A patch of helical surface that mixes greasy side chains with polar and charged ones poses a double problem for a binder. The nonpolar groups offer something to bury, but every polar group covered along with them loses its water and needs a new partner. The site here was such a patch, on a carbohydrate-binding domain-containing protein from Aquimarina, and the binder was a nanobody of 116 residues. All structures were computed, and every gain, loss or lack of change described here is likewise an estimate rather than a measurement.

The target sequence was: MPTIIEHYEHKLNEAKARLKKASIAVSTKNTGIEWPEFNEASKHLLICERQLAVSKNEEYADVIDFPVVWDVGAPLPHLFMNDHKAYLLFYVRSVDPNWDGTYTTIVDTASDKATSLALVEFEYCTSAKLGSPNDEVFEGHPLYGKGLELYAPLQIINSNWIKEIKKINSVHTNYNADNWKNTKHFFFGFHDSIFECIADSFKVELHQTSFRSLMQIVCQKLVR

The starting nanobody was: EVKLVESGGGLVQPGGSLRLSCAASGSVSDYLVIGWYRQTPGKQRDLVADILINGKTDYGDSVKGRFTISRDNTKNTVYLQMNSLKPEDTAVYYCYGLLSGDEEYWGQGTQVTVSS

Predicted structure:
């Protein structure tokens, strides 16, 4: 009789086989009609990865609500941080309902031209990192296979990073575990880098301005 | 001591409905997975439906759209609402729970018979 964990392991193996078959169909038939099954098999695989991690009480990534979709090819995330504040700035994909798929905006951070930008403020941020891997070596991330996906805003549930930070802080004489009950691990996968941080929440501002001008505003926010 | 106790089984006509209950000891919200399996004589137990600790549900292919699992944390109870019942749904239905440390627990089972 299979255990519950063995049941979810079997589902994951079936999901992997389904995606492999769909991937071959896309690459060998090249007709375009294979993409819906590829996309569905990919989504299904992520669900199965998350279910198995839950059944094992392990870390996993879950999708969170986020008001924009960032530019896939050139989001160019910039992290601005001090001991108290953390801001992440990146290019967003235009929310133009009339976009026909025929154009790409070339991104130049030195330009004075207004463009669509997101500014994310992380509240009570205790740690942050921006760096490797890029999307080509994404599968090398330690959480790969735990429901990670690129180009999506994620929260890491049962985060080992949060556990580590709590352990470090537990030596303080006034340590209170309840102060950490709202602490979250955020994960944003970009084209050339990954952003991760430990914070309670975030706020998103949408701006139509030059990248340079918004960077100057953010720098002023940090010194206050 | 972990205990899972089923109730609500019985005899029902094809097309009918039945609701099973599973009373769980301790806090039902602490189970990594809790739900229902069923067994027809001579066959392995098959997943019917379960709820993971993160609130997501899973269903066996043969019951999708007809059965609904739910959890009431204040009553420490998991429910299986079974609609549009068919003779092939006739089985012993077991409540099943998984706690941390790979601790698996099973109820004694409740018979559901869909008359043919």
């Amino acid at each position: 009789m299979p255990t519950i964990i063995e049941h979810y392991e079997h589902k994951l193996n079936e999901a992997k086989a389904r995606l492999k078959k769909a991937s071959i169909a896309v690459s060998t038939k090249n007709t375009g009609i294979e993409w819906p099954e590829f996309n569905e098999a990919s989504k299904h695989l992520l669900i199965c990865e998350r279910q198995l991690a839950v059944s094992k009480n392990e870390e996993y990534a879950d999708v969170i609500d986020f008001p924009v979709v960032w530019d896939v090819g050139a989001p160019l995330p910039h992290l601005f941080m001090n001991d108290h504040k953390a801001y992440l700035l990146f290019y967003v994909r235009s929310v133009d309902p009339n976009w026909d798929g025929t154009y790409t905006t070339i991104v130049d951070t030195a330009s004075d031209k207004a463009t669509s930008l997101a500014l994310v403020e992380f509240e009570y941020c205790t740690s942050a990192k921006l760096g490797s891997p890029n999307d080509e070596v994404f599968e090398g991330h330690p959480l790969y296979g735990k429901g990670l996906e690129l180009y999506a805003p994620l929260q890491i549930i049962n985060s080992n990073w949060i556990k580590e930070i709590k352990k470090i802080n537990s030596v303080h004489t006034n340590y209170n575990a309840d102060n950490w009950k709202n602490t979250k691990h955020f994960f944003f996968g970009f084209h050339d880098s990954i952003f991760e941080c430990i914070a309670d929440s975030f706020k998103v501002e949408l701006h139509q301005t030059s990248f340079r001008s918004l960077m100057q505003i953010v720098c002023q926010k940090l010194v206050r | 001591e972990v205990k899972l106790v089923e109730s609500g089984g019985g005899l029902v006509q094809p097309g009918g409905s039945l609701r099973l209950s599973c009373a769980a000891s301790g806090s039902v919200s602490d189970y990594l997975v809790i739900g229902w399996y069923r067994q027809t004589p001579g066959k392995q137990r098959d997943l019917v439906a379960d709820i993971l600790i993160n609130g997501k549900t899973d269903y066996g292919d043969s019951v999708k759209g007809r059965f609904t699992i739910s959890r009431d944390n204040t009553k420490n109870t998991v429910y299986l609402q079974m609609n549009s019942l068919k003779p092939e749904d006739t089985a012993v239905y077991y409540c099943y729970g998984l706690l941390s440390g790979d601790e698996e627990y099973w109820g004694q089972g409740t018979q559901v018979t869909v008359s043919s």

Residues are numbered sequentially along each chain, without an antibody numbering scheme. In the starting model, the nanobody's framework and CDR3 met the target's N-terminal stretch, including M1, I4 and I5. CDR2 reached target Y8, K11, Q51, V54 and Y60, while CDR1 lay against I4, S55 and N57. Each mutant was made from, and compared with, the best design up to that point, called the parent sequence.

With L52A/L98T/E104L, the modelled interface deteriorated sharply. In the parent, L52 of CDR2 had rested on target Q51 and V54, and in CDR3, L98 had covered target I4, I5 and S55 while E104 lay against target T3. The mutant could not be placed reliably on the target. Shortening both leucines plausibly removed nonpolar cover from two parts of the site, although the three replacements could not be judged separately.

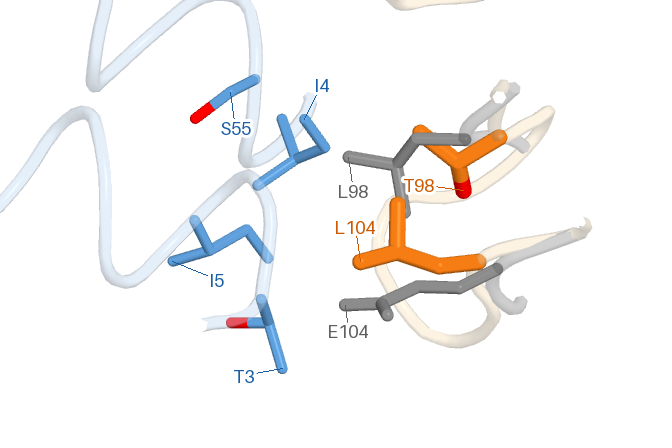
E104L and L98T laid onto the parent's pose near target T3, I4, I5 and S55, with old side chains in gray, new ones in orange and target residues in blue. Each close-up shows one of several predicted models, with close polar atoms joined by dashes; some don't hold up in repeat predictions, and the text doesn't count them.

The mutant I53M/D58W/D102I was predicted to bind far worse, and its position on the target was uncertain. Binder I53 in CDR2 and D102 in CDR3 had only grazed target V54 and I5, respectively, whereas D58 in CDR2 had formed a salt bridge with target K11. Tryptophan cannot supply that charge pairing, but the other two replacements may also have contributed.

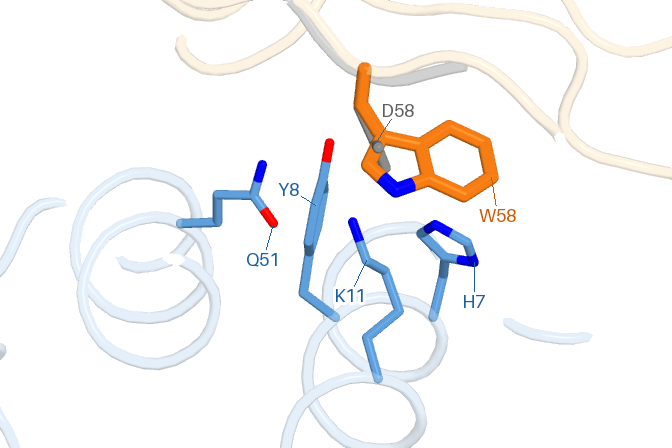
D58W laid onto the parent's pose, with target H7, Y8, K11 and Q51.

Predicted affinity fell steeply for L32H/N54S/E104G. Binder L32 in CDR1 had leaned on target N57, N54 in CDR2 had hydrogen-bonded to target Y60, and E104 had touched target T3. No dependable complex emerged to show what became of these contacts. Histidine is more polar than leucine, serine has less reach than asparagine, and glycine loosens a backbone, so any of them could have been costly.

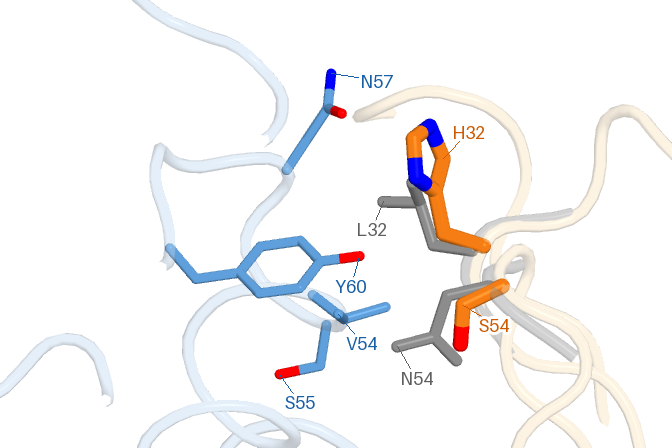
L32H and N54S laid onto the parent's pose, with target V54, S55, N57 and Y60.

The single replacement L98Q made the modelled interface much worse, leaving no trustworthy pose. Glutamine is close to leucine in size, but it would bring an amide to the place where leucine had covered target I4 and I5. Those isoleucine side chains offer no hydrogen bonds to repay the loss of water, which suggested that this CDR3 position needed nonpolar character.

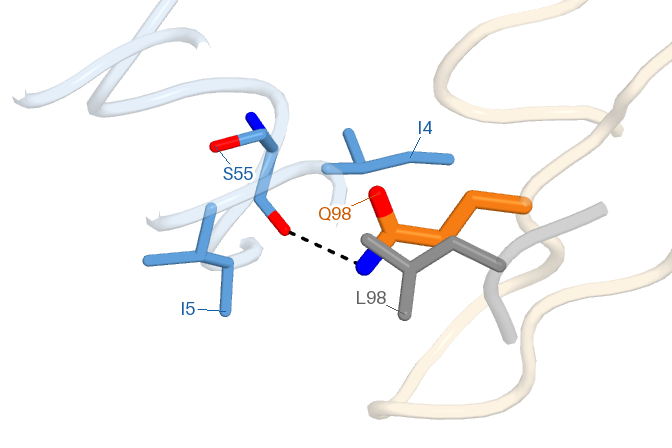
L98Q beside target I4, I5 and S55.

For L32Q/D50Y/L52Y, predicted affinity decreased greatly and the binding mode was unresolved. The combination altered the leucine against target N57, removed the CDR2 aspartate that hydrogen-bonded to target Y8, and enlarged the leucine over target Q51 and V54. Two new rings close together may have crowded the interface, though no single cause could be isolated.

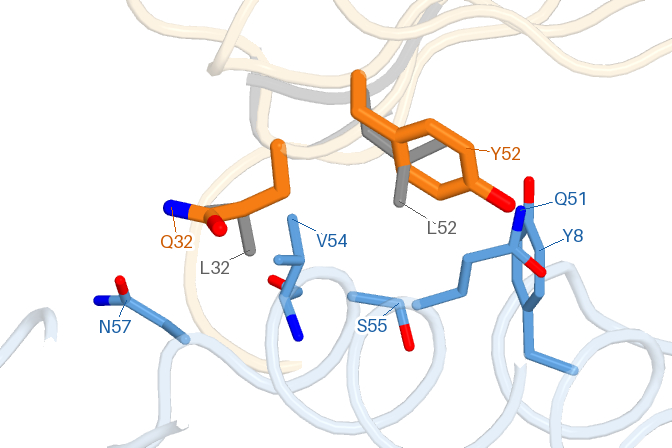
L52Y and L32Q laid onto the parent's pose, with target Y8, Q51, V54, S55 and N57.

D58Y on its own was predicted to bind much worse. It gave up the salt bridge to target K11, and the model established no reliable contacts in exchange. A tyrosine ring can lie along a lysine side chain, but in this parent it apparently did not make up for the aspartate.

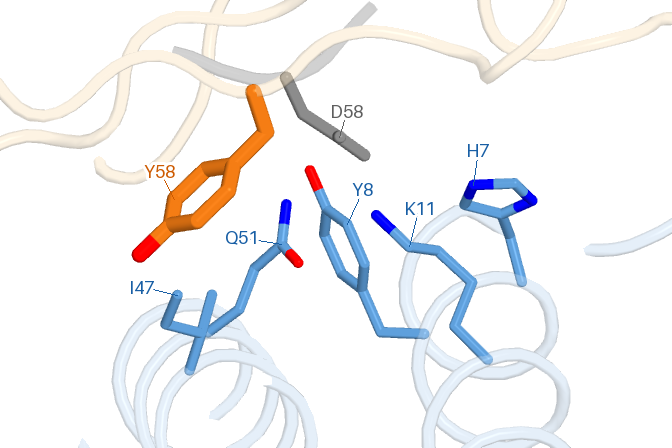
D58Y with target H7, Y8, K11, I47 and Q51.

N54Y brought a large deterioration in the modelled interface. The compact amide of binder N54 had hydrogen-bonded to target Y60, on a strand beside the helices. Tyrosine can also form hydrogen bonds, but its hydroxyl sits much farther from the backbone. Poor fit of the ring was a reasonable guess, with no settled pose to confirm it.

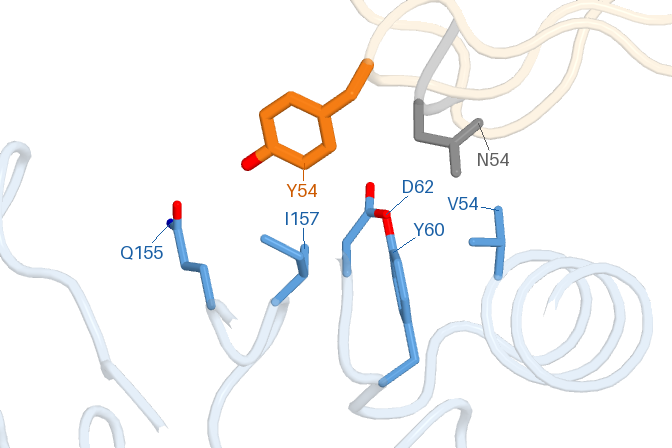
N54Y with target V54, Y60, D62, Q155 and I157.

When D58S was tried, predicted affinity again dropped heavily and the nanobody had no well-defined placement. Serine is small, so crowding was an unlikely explanation. Both a small and a large neutral residue had now fared badly here, suggesting that the starting design relied on its charge pairing with target K11.

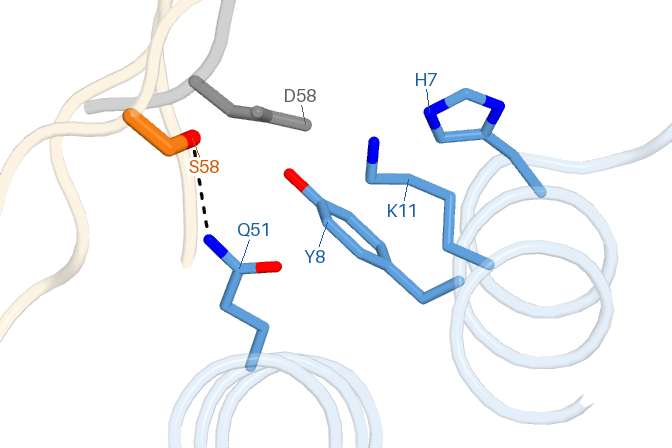
D58S with target H7, Y8, K11 and Q51.

The modelled interface deteriorated severely with L32M. Methionine keeps the nonpolar character of the leucine that rested on target N57, but it is unbranched and more flexible. That modest contact did not readily explain why the whole pose became doubtful.

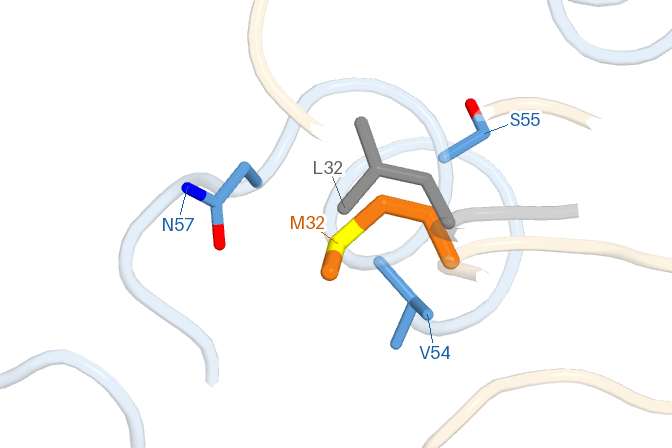
L32M beside target V54, S55 and N57.

L32Y was also predicted to bind far worse. A broad ring took the place of the leucine against target N57, and no convincing arrangement of the complex resulted. Since a flexible chain and a rigid ring had both done poorly, leucine's particular shape may have mattered, either to the contact or to the conformation of CDR1.

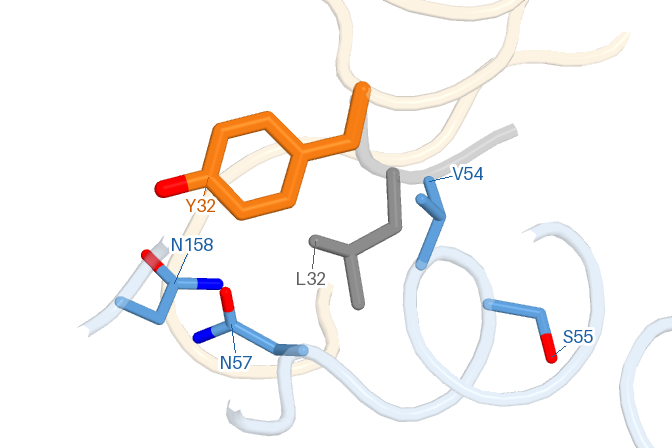
L32Y beside target V54, S55, N57 and N158.

With L52I, predicted affinity decreased sharply. Isoleucine has the same atoms as leucine but branches nearer the backbone, which may have spoiled the fit over target Q51 and V54. The mutant's pose was too uncertain to check this, but being hydrophobic was evidently not enough at this CDR2 position.

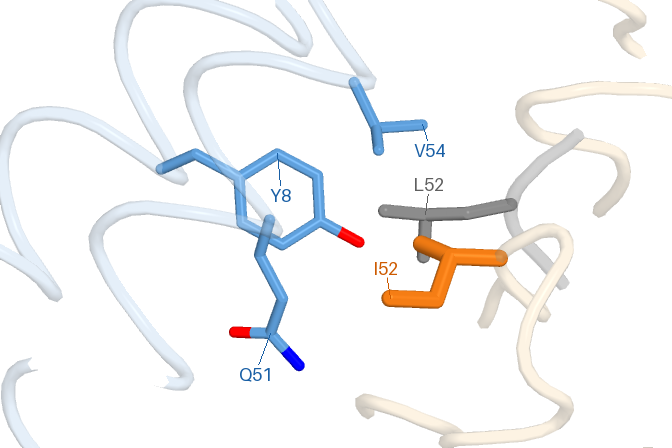
L52I with target Y8, Q51 and V54.

G101P improved the modelled interface. The glycine in CDR3 had made no lasting contact, whereas the proline settled against target K56 and N57, where a helix gives way to a loop. Proline supplies a small nonpolar surface and restricts the backbone, so it may have both extended the interface and steadied CDR3. This mutant became the parent sequence.

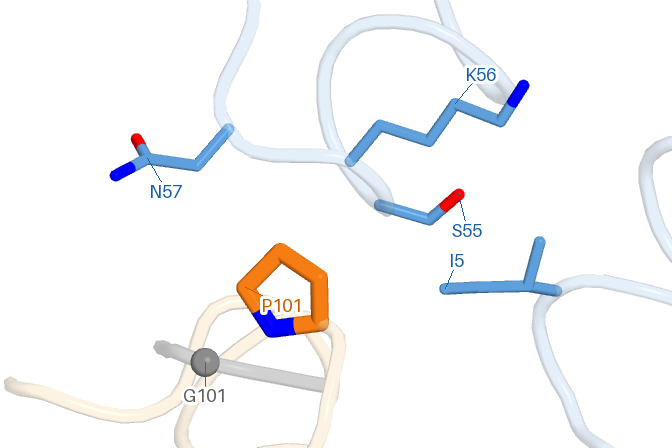
G101P with target I5, S55, K56 and N57, the old binder laid onto the new pose.

Against that parent, L32Y/L52F/P101S was predicted to bind far worse and could not be positioned with any certainty. It put rings in place of the leucines that met target N57, Q51 and V54, and it removed the proline from target K56 and N57. L32Y had already been damaging alone in the starting design, so the result said little about the other two replacements. The parent kept P101.

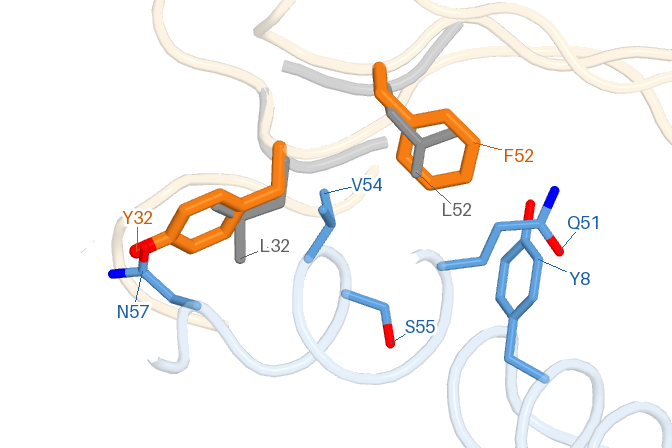
L32Y and L52F laid onto the parent's pose, with target Y8, Q51, V54, S55 and N57.

Predicted affinity increased with I53S/G55S/D58Y, all in CDR2. Binder S53 only brushed target V54, as the isoleucine had, and binder S55, like the glycine before it, made no persistent contact. Y58 traded the salt bridge with target K11 for packing against target I47 and Q51, and framework Y37 gained a contact with target H7.

D58Y alone had been strongly unfavorable in the starting design, so the salt bridge was dispensable only in some settings. The serines may have reshaped CDR2 to accommodate the ring, or P101 may have secured the pose enough to permit the trade. These possibilities were not separated, and all three replacements passed into the parent sequence.

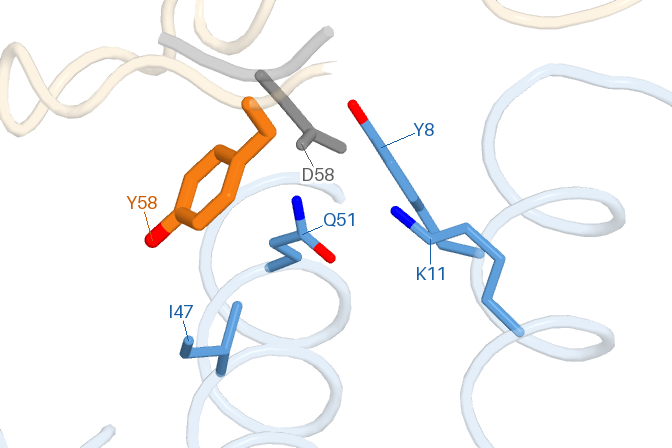
D58Y with target Y8, K11, I47 and Q51.

K56S produced a large improvement in the modelled interface. Binder K56 in CDR2 had formed a salt bridge with target D62, whereas the serine hydrogen-bonded to target Q51 and lay against it. Elsewhere, binder Y37 and Q44 gained contacts with target M1, Y37 left target H7, and V33 shifted from target Y8 to I4. Binder N54 lost its hydrogen bond to target Y60. An exposed salt bridge on a long, flexible side chain is often worth little, and the short serine may have let CDR2 sit more snugly on the helix. The replacement was kept.

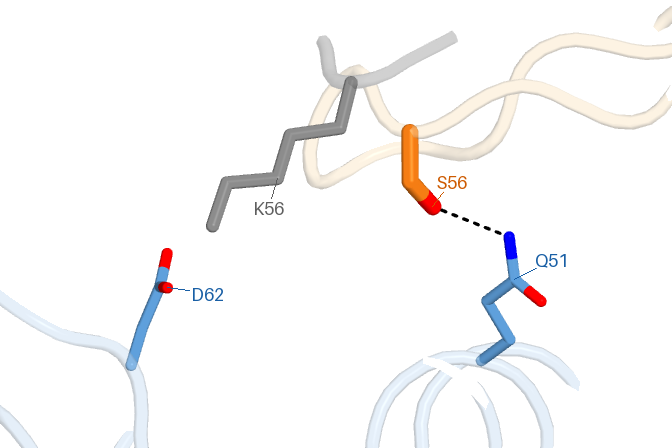
K56S with target Q51 and D62.

The best design overall carried I53S/G55S/K56S/D58Y/G101P. It had a confidently modelled interface and was predicted to bind far better than the starting nanobody.

Its sequence was: EVKLVESGGGLVQPGGSLRLSCAASGSVSDYLVIGWYRQTPGKQRDLVADILSNSSTYYGDSVKGRFTISRDNTKNTVYLQMNSLKPEDTAVYYCYGLLSPDEEYWGQGTQVTVSS

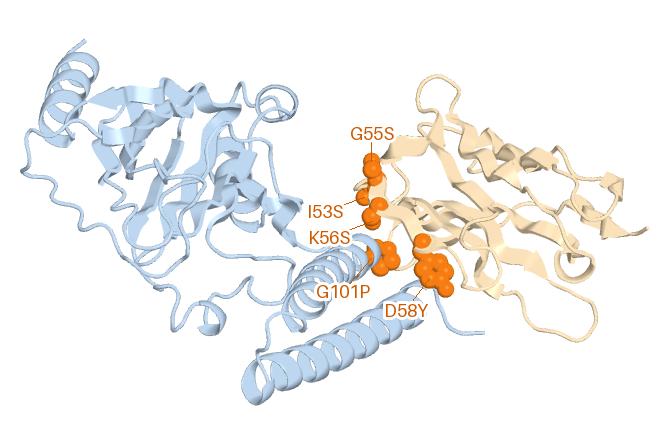
The whole final complex, with the target in pale blue, the binder in pale orange and side chains that differ from the start as orange spheres.

Taken together, the predictions favored nonpolar cover for target I4, supplied by binder V33, L47, Y96 and L98, with framework Y37, Q44, R45 and W106 gathered around target M1. They favored leucine at binder 52, against target Y8, Q51 and V54, and at binder 32, beside target N57, with proline at 101 against target K56 and N57. Short polar side chains suited the polar groups on the helices: binder D50 hydrogen-bonded to target Y8, while S56 and the backbone of T57 did so to target Q51. Binder N54 remained against target V54 and Y60. Tyrosine at binder 58, which finally lay on target H7 and K11, was favored only in company with the other replacements.

The predictions argued against a polar residue at binder 98, a bulky ring at 54, and even conservative exchanges of the leucines at 32 and 52. They also disfavored removing the charge at 58 as a lone change to the starting design. Salt bridges were not required in themselves, since the best modelled interface had given up those to target K11 and D62 and relied on close packing and hydrogen bonds.